# Substitutions in a minibinder against gas vesicle protein GvpL/GvpF

The target is gas vesicle protein GvpL/GvpF from Actinophytocola oryzae.

Target sequence: MRPAMLDGLVEVHACLRFDEEEALVAAHDERLSGTRSTYDLVTWRRARSDALLAPVAAAARGQVLLPDRVPTEERRAFLLPHEDVASARAVITALTHLAGVETECTGPLPPVSFVPAPPI

Starting binder sequence: SKEKRETERVLNFLIENFPKVAEIAQLLLDILKENPGDEEVISELALKLAGKFASKEEIEAAIAQ

Predicted structure:
């Protein structure tokens, strides 16, 4: 049985991997000169992923961060109507045409990341 | 593989013991069987689902048989 709130919805995973040299150069080019020594590449990858995945997020009913499997990646699960999966996958896949960006897209998947924990 | 067999044990444990998520667990199992390249993602989701409903000890017991 599936929670009714998830009827017709599926989960799609987007994994973006960034060229570390490009990320480091971008961090130094930002106008954070007094804070450059404390700049966090994790924060940079998250902000860039937010920007690149914005069209998917706009179509999604929800999103969650997934644990990194390797240090240079940003992974997310998107909760989407089943009928929107093909277009979301196309957007994610097209990001690989950007310099220094590699993508993986997995789905449709059962919406496990969005199943609420049962009450105690 | 060992990881695939462990994942199957977790999913079967969910199907047998938690009827409210048996459908979701079965869908994960079907995908695992049909898509060998997705084993890592399915294992991750199986453990995530099991963690919502069962204790760490119960999950470890299911993996061990």
């Amino acid at each position: 049985m599936r929670p009714a709130m998830l009827d017709g919805l599926v989960e799609v995973h987007a994994c973006l991997r960034f060229d570390e040299e490009e990320a480091l150069v971008a961090a130094h080019d930002e106008r954070l000169s007094g804070t450059r020594s404390t700049y966090d590449l994790v924060t940079w990858r998250r902000a860039r992923s937010d920007a690149l995945l914005a069209p998917v997020a706009a179509a999604a009913r929800g999103q969650v961060l997934l644990p990194d499997r390797v240090p240079t990646e940003e992974r997310r699960a998107f909760l989407l109507p089943h009928e929107d999966v093909a277009s979301a996958r196309a957007v994610i896949t097209a990001l690989t045409h950007l310099a220094g960006v590699e993508t993986e897209c997995t789905g449709p998947l059962p919406p496990v990341s969005f199943v609420p924990a049962p009450p105690i | 593989s060992k990881e695939k067999r462990e994942t199957e044990r977790v999913l079967n444990f969910l199907i047998e013991n938690f009827p409210k998520v048996a459908e979701i667990a079965q869908l994960l199992l079907d995908i695992l069987k049909e898509n060998p390249g997705d084993e890592e993602v399915i294992s991750e989701l199986a453990l995530k689902l099991a963690g919502k409903f069962a204790s760490k000890e119960e999950i470890e017991a299911a993996i061990a048989q």

All structures and outcomes here are computed rather than measured, so read every effect on binding as a prediction.

## Design 1: p.Lys52Ser

This substitution in the binder's third helix gives a predicted loss. Lys52 lies against target Val115 and hydrogen-bonds to its backbone. Serine is probably too short to do either job, and the complex can no longer be modeled with confidence. The starting binder remains the parent sequence.

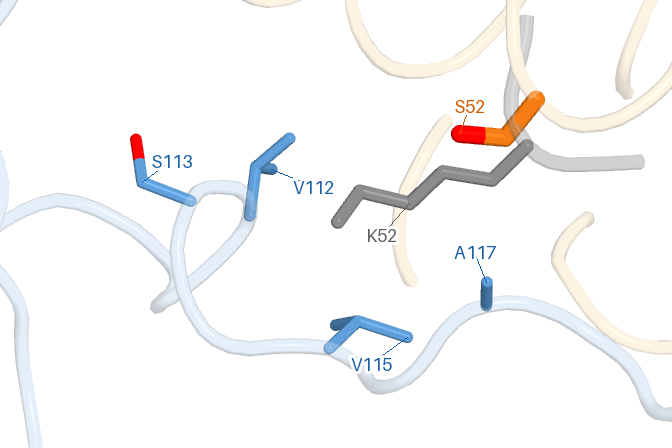
Binder p.Lys52Ser beside target Val112, Ser113 and Val115, with the old side chain gray, the new one orange and target residues blue. Throughout, dashed lines are the polar contacts of just the one model drawn; the text goes by what most predictions agree on, which may be fewer bonds.

## Design 2: p.Leu28His

Histidine at position 28, in the binder's second helix, is predicted to be damaging. The original leucine rests on target Pro110 and Val112, a nonpolar surface that probably suits a polar ring poorly. No reliable binding arrangement emerges, and Leu28 stays.

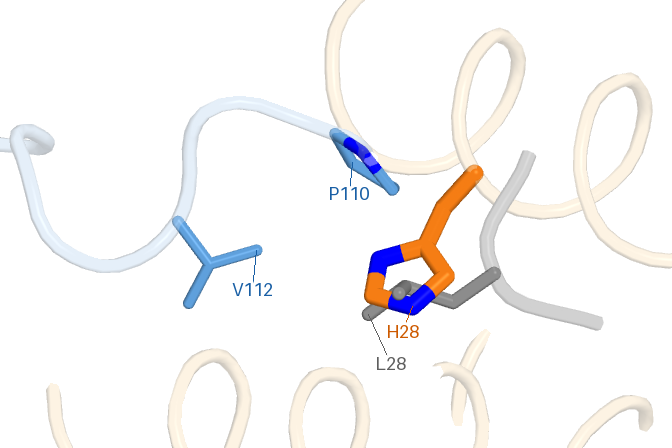
Binder p.Leu28His with target Pro110 and Val112.

## Design 3: p.Ile24Gln

A predicted loss follows this change in the second helix. Binder Ile24 sits against target Arg2, whereas glutamine only grazes Arg2, Pro110, Val112 and Val115. New contacts form elsewhere, but binder Leu28 loses target Val112 and binder Leu49 loses target Val115. The polar amide seems to unsettle the surrounding hydrophobic packing, and isoleucine is kept.

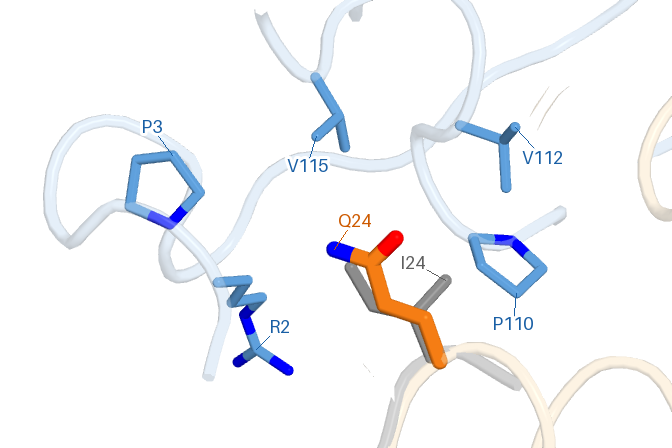
Binder p.Ile24Gln near target Arg2, Pro110, Val112 and Val115.

## Design 4: p.Ala22His

The substitution is predicted to be damaging and is set aside. Ala22, in the binder's second helix, only brushes target Met1, yet with histidine the binder's placement becomes uncertain. So faint a contact does not explain the result, though the larger ring may lack room.

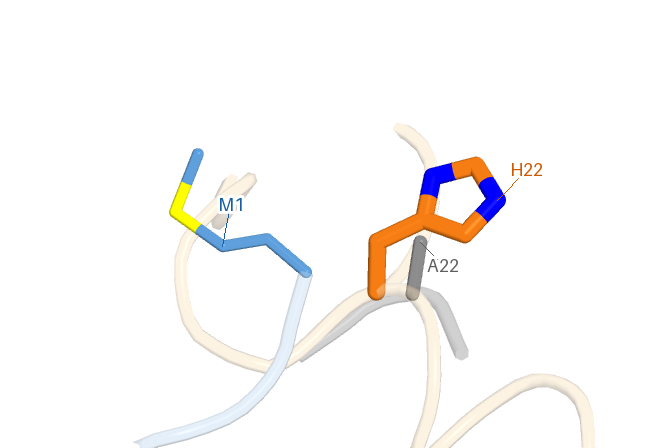
Binder p.Ala22His beside target Met1.

## Design 5: p.Asp38Glu

Lengthening this binder loop residue yields a predicted gain. Aspartate and glutamate both just skim Thr106, on a target strand, so the contacts offer no clear explanation. The extra methylene may let the same negative charge settle more comfortably. This design becomes the parent sequence.

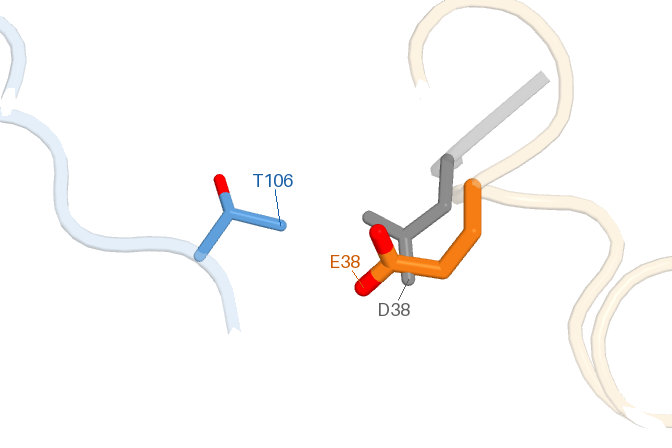
Binder p.Asp38Glu beside target Thr106.

## Design 6: p.Leu45Met

Methionine here, in the binder's third helix, brings a large predicted loss. Like leucine, it touches target His13, Leu109 and Val112, and binder Lys52 even adds a hydrogen bond to the backbone of target Ser113. The contacts do not account for the drop, although a flexible, unbranched chain may fill the site less snugly. Leu45 is retained.

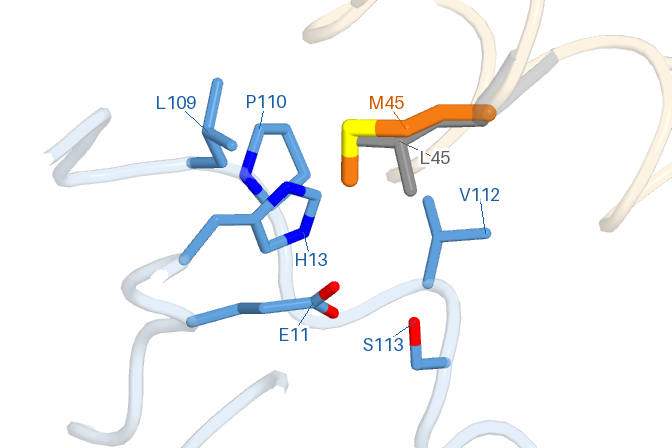
Binder p.Leu45Met among target His13, Leu109 and Val112.

## Design 7: p.Ile31Leu

Exchanging these isomers in the binder's second helix is predicted to be damaging. Both lean on target Pro110, so the cause is not evident from the contacts. Leucine branches farther from the backbone and may place its bulk awkwardly. The parent sequence is unchanged.

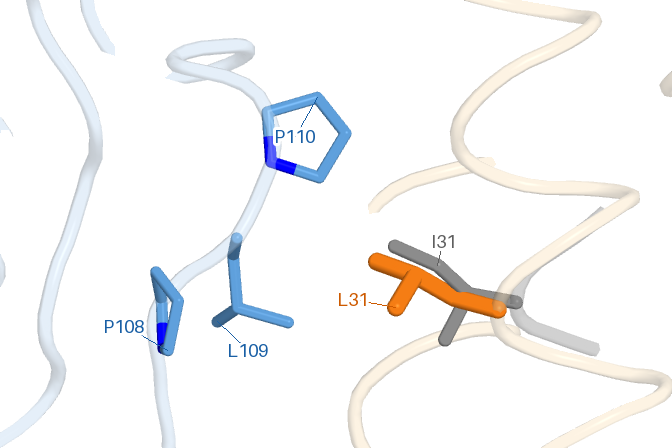
Binder p.Ile31Leu with target Leu109 and Pro110.

## Design 8: p.Ile31Ala

Alanine at the same position is predicted to be advantageous. It gives up isoleucine's contact with target Pro110 and has no consistent partner on the target. Meanwhile, binder Glu38 settles onto target Thr106, and binder Val41 leaves target Leu109. Removing bulk may let the binder seat itself better, an idea that also fits the leucine result. Ala31 joins Glu38 in the parent sequence.

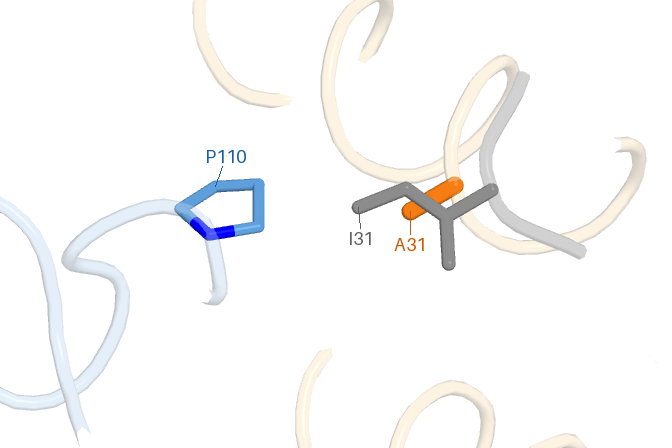
Binder p.Ile31Ala beside target Pro110.

## Design 9: p.Leu27Glu

The outcome is a large predicted gain. Leu27, in the binder's second helix, lies against target Pro110. Glutamate preserves that contact and adds a salt bridge to target Arg2, while binder Lys52 picks up packing against target Val115.

The position lies within reach of both a nonpolar ring and a positive charge. Glutamate probably serves both, offering its methylenes to the proline and its carboxylate to the arginine. The parent sequence now carries Glu27, Ala31 and Glu38.

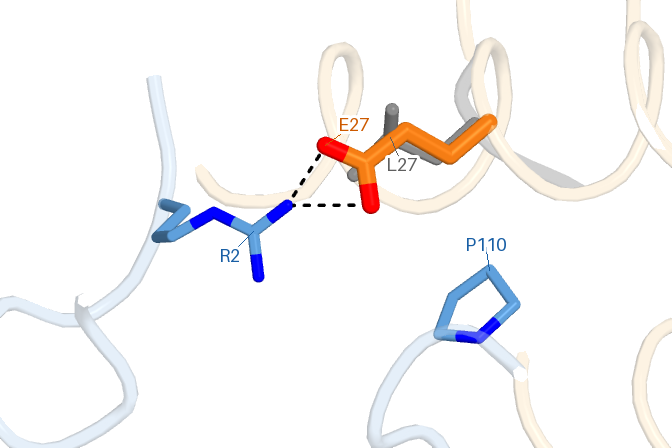
Binder p.Leu27Glu with target Arg2 and Pro110.

## Design 10: p.Leu49Val

Shortening this residue in the binder's third helix produces a predicted loss. Leu49 spans target Val112 and Val115, but valine reaches only Val112. Binder Lys48 and Lys52 also lose their packing against target Val112 and Val115, respectively. Leucine's reach appears to support the whole patch, and it stays.

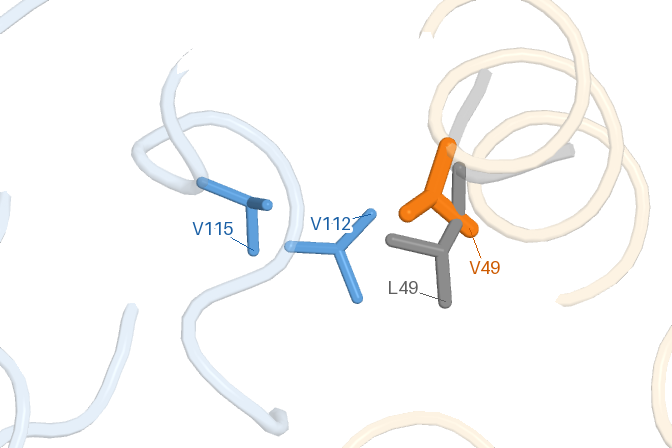
Binder p.Leu49Val with target Val112 and Val115.

## Design 11: p.Leu49Asn

Asparagine is also predicted to be damaging. It keeps target Val112 but misses Val115, which binder Val21 now contacts. Among other shifts, binder Glu38 parts from target Thr106 and binder Leu45 from target Leu109. Together with the valine result, this suggests that position 49 needs both length and nonpolar character. Leucine is kept.

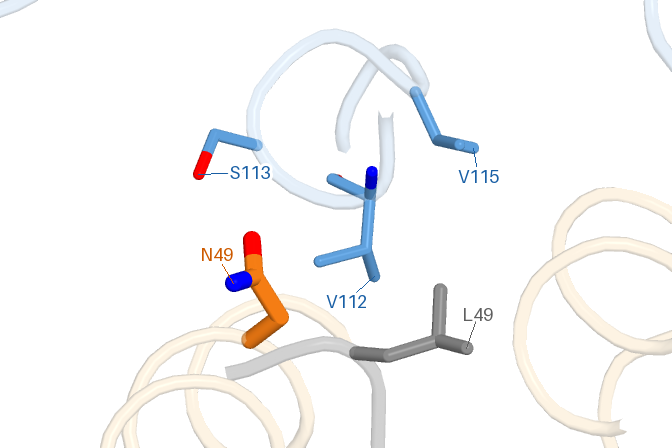
Binder p.Leu49Asn near target Val112, Ser113 and Val115.

## Design 12: p.Glu38Ser

A large predicted loss accompanies serine in this binder loop. Glu38 rests against target Thr106, which serine scarcely reaches. Farther off, binder Glu23 loses its packing and backbone hydrogen bond with target Met1, along with its salt bridge to target Arg2. Since glutamate outperforms both aspartate and serine, length probably matters here, and charge may help. Glu38 remains.

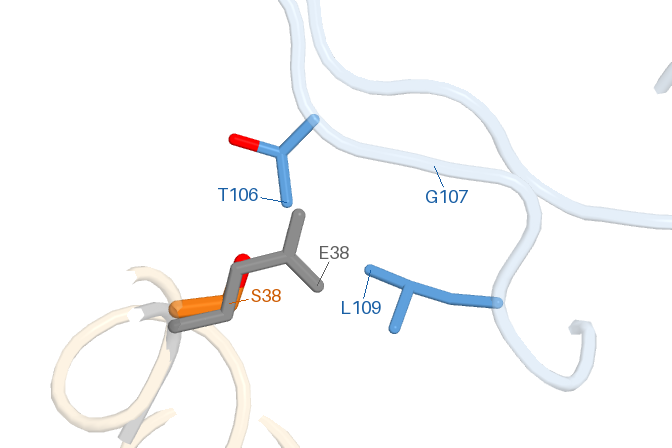
Binder p.Glu38Ser near target Thr106, Gly107 and Leu109.

## Design 13: p.Leu28Phe

Phenylalanine is predicted to be severely damaging. Binder Leu28 fits against target Pro110 and Val112, but the aromatic replacement leaves no dependable model of the complex. Both a polar ring and a nonpolar ring have now fared badly here, which points to shape as a likely constraint. The parent sequence keeps leucine.

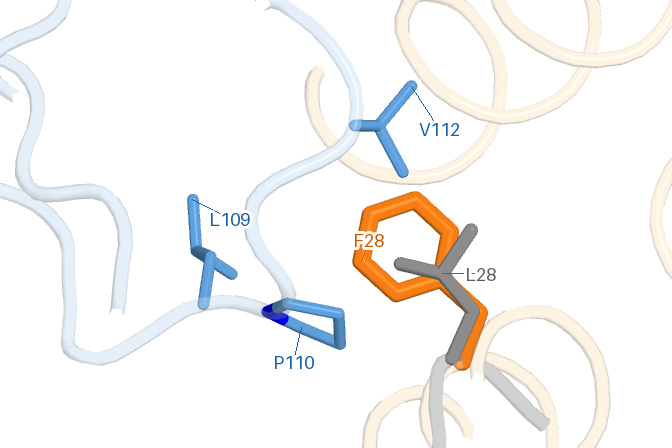
Binder p.Leu28Phe with target Leu109, Pro110 and Val112.

## Design 14: p.Ile24Ala

Trimming this side chain causes a large predicted loss. Binder Ile24's contact with target Arg2 gives way to a faint touch on target Pro110. Binder Glu23 also comes away from target Met1, and binder Lys52 stops packing against target Val115. Alanine lacks bulk and glutamine is polar, so the position seems to call for a substantial hydrophobic residue. Ile24 stays.

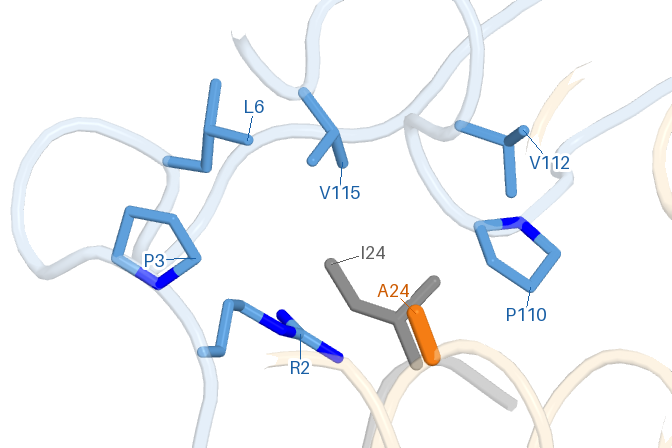
Binder p.Ile24Ala near target Arg2, Pro110 and Val112.

## Design 15: p.Lys52Arg

Although it conserves charge, this substitution gives a predicted loss. In the parent sequence, Lys52 hydrogen-bonds to the backbone of target Val112 and Val115 and lies against Val115. Arginine adds a bond to the backbone of target Ser113, but its packing moves from Val115 to Ser113, and binder Lys48 loses target Val112. The extra bond apparently cannot make up for the lost nonpolar contact, so lysine is retained.

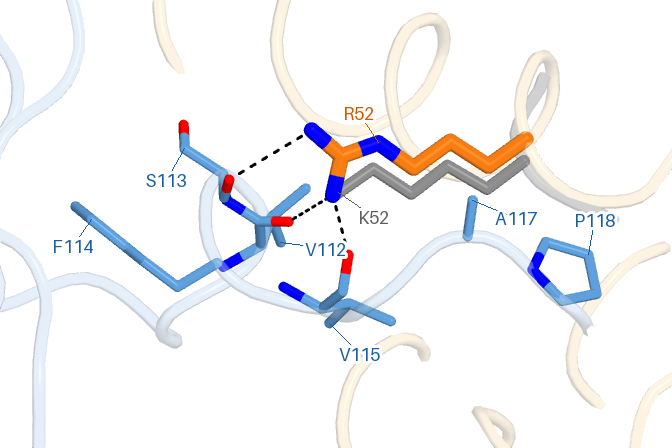
Binder p.Lys52Arg with target Val112, Ser113 and Val115.

## Design 16: p.Glu27Phe

This change is predicted to be highly damaging. Binder Glu27 pairs with target Arg2 and touches target Pro110, whereas the phenylalanine variant cannot be placed reliably on the target. The ring cannot form a salt bridge and may be too bulky. Glutamate's advantage over both leucine and phenylalanine suggests that charge matters here, and it is kept.

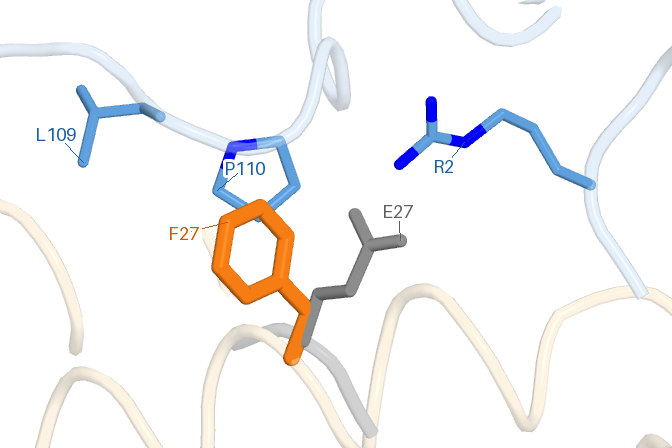
Binder p.Glu27Phe near target Arg2 and Pro110.

## Design 17: p.Val21Leu

Enlarging this binder loop residue leads to a predicted loss. Valine lightly touches target Met1 and Val115, while leucine brushes only Met1. Binder Ile24 shifts from target Arg2 toward Pro110, Pro111 and Val112, and binder Glu23 loses its backbone hydrogen bond with target Met1. The added bulk may displace neighbors that hold the target's N-terminus. Val21 remains.

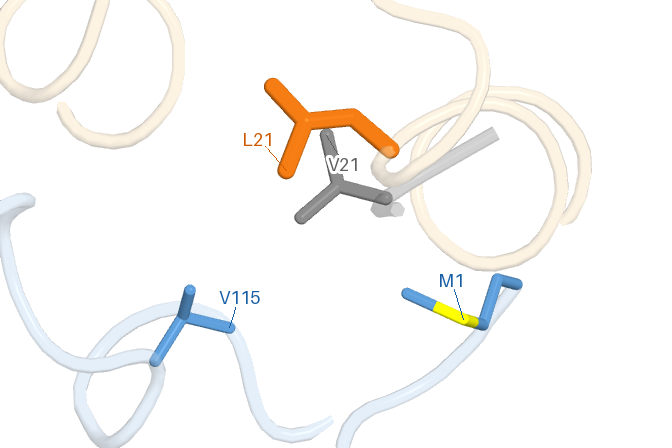
Binder p.Val21Leu with target Met1 and Val115.

## Design 18: p.Pro19Asp

Aspartate is predicted to be tolerated, with essentially no change in outcome. Pro19, in a binder loop, makes glancing contact with target Met1, and aspartate lies more firmly against it. The closer contact brings no evident benefit, so the parent sequence keeps proline.

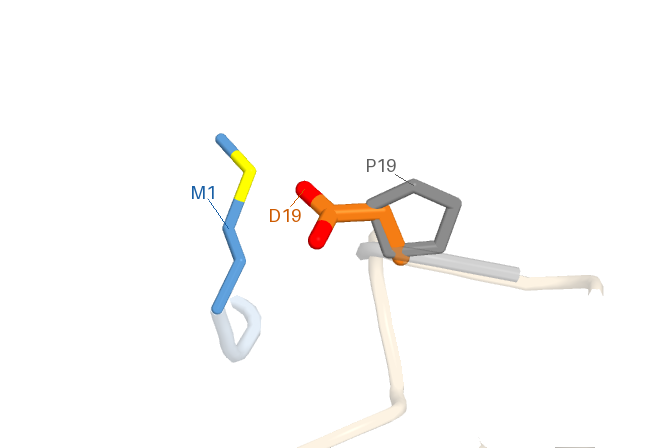
Binder p.Pro19Asp beside target Met1.

## Design 19: p.Leu45Ile

Moving the side chain's branch point results in a predicted loss. Binder Leu45 touches target His13, Leu109 and Val112, but isoleucine retains only Val112. Binder Leu28 and Lys48 both lose target Val112, and Lys48 also drops its hydrogen bond to target Ser113. With methionine disfavored too, this site appears to select for leucine's particular shape, and the substitution is not adopted.

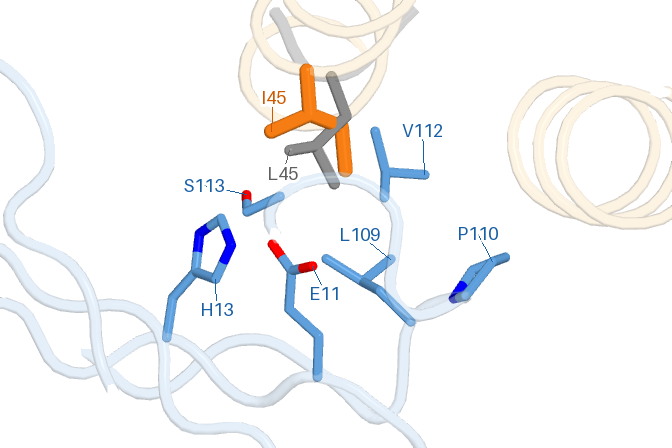
Binder p.Leu45Ile among target His13, Leu109 and Val112.

## The resulting binder

The best overall is design 9, which carries p.Leu27Glu + p.Ile31Ala + p.Asp38Glu. It shows a large predicted gain over the starting binder, and its interface is modeled with confidence.

Final binder sequence: SKEKRETERVLNFLIENFPKVAEIAQELLDALKENPGEEEVISELALKLAGKFASKEEIEAAIAQ

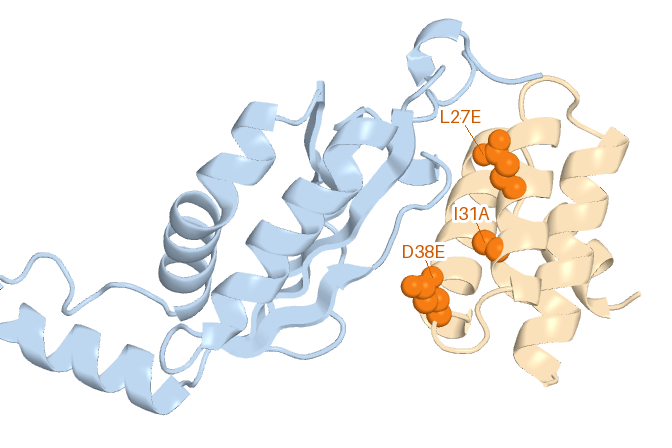
The whole final complex, with the target pale blue, the binder pale orange and the side chains that differ from the start as orange spheres.

## What this target wants from a binder

The predictions favor closely fitted aliphatic side chains along the target's stretch from Leu109 to Val115. Binder Leu28 covers target Pro110 and Val112, Leu45 meets target His13, Leu109 and Val112, and Leu49 bridges target Val112 and Val115. Lysine is preferred at binder position 52, where it combines backbone hydrogen bonds with packing against target Val115.

Around target Arg2, the models favor hydrophobic bulk from binder Ile24 and negative charge from binder Glu27. They also prefer a small residue at binder position 31 and a glutamate at position 38, long enough to reach target Thr106.

Other binder residues contribute to the modeled interface but are untested by substitution. Glu23 engages target Met1 and Arg2, Val41 touches target Thr106, and Glu44 forms a salt bridge with target Arg75. Lys48 contacts target Val112 and Ser113, and Phe53 lies against target Val115 and Pro118.

The predictions argue against rings at binder positions 22, 27 and 28, added bulk at 21, and shorter or polar replacements at 24 and 49. Even conservative exchanges at 45 and 52 are disfavored, so neither chemical similarity nor an extra hydrogen bond is enough to expect a better fit.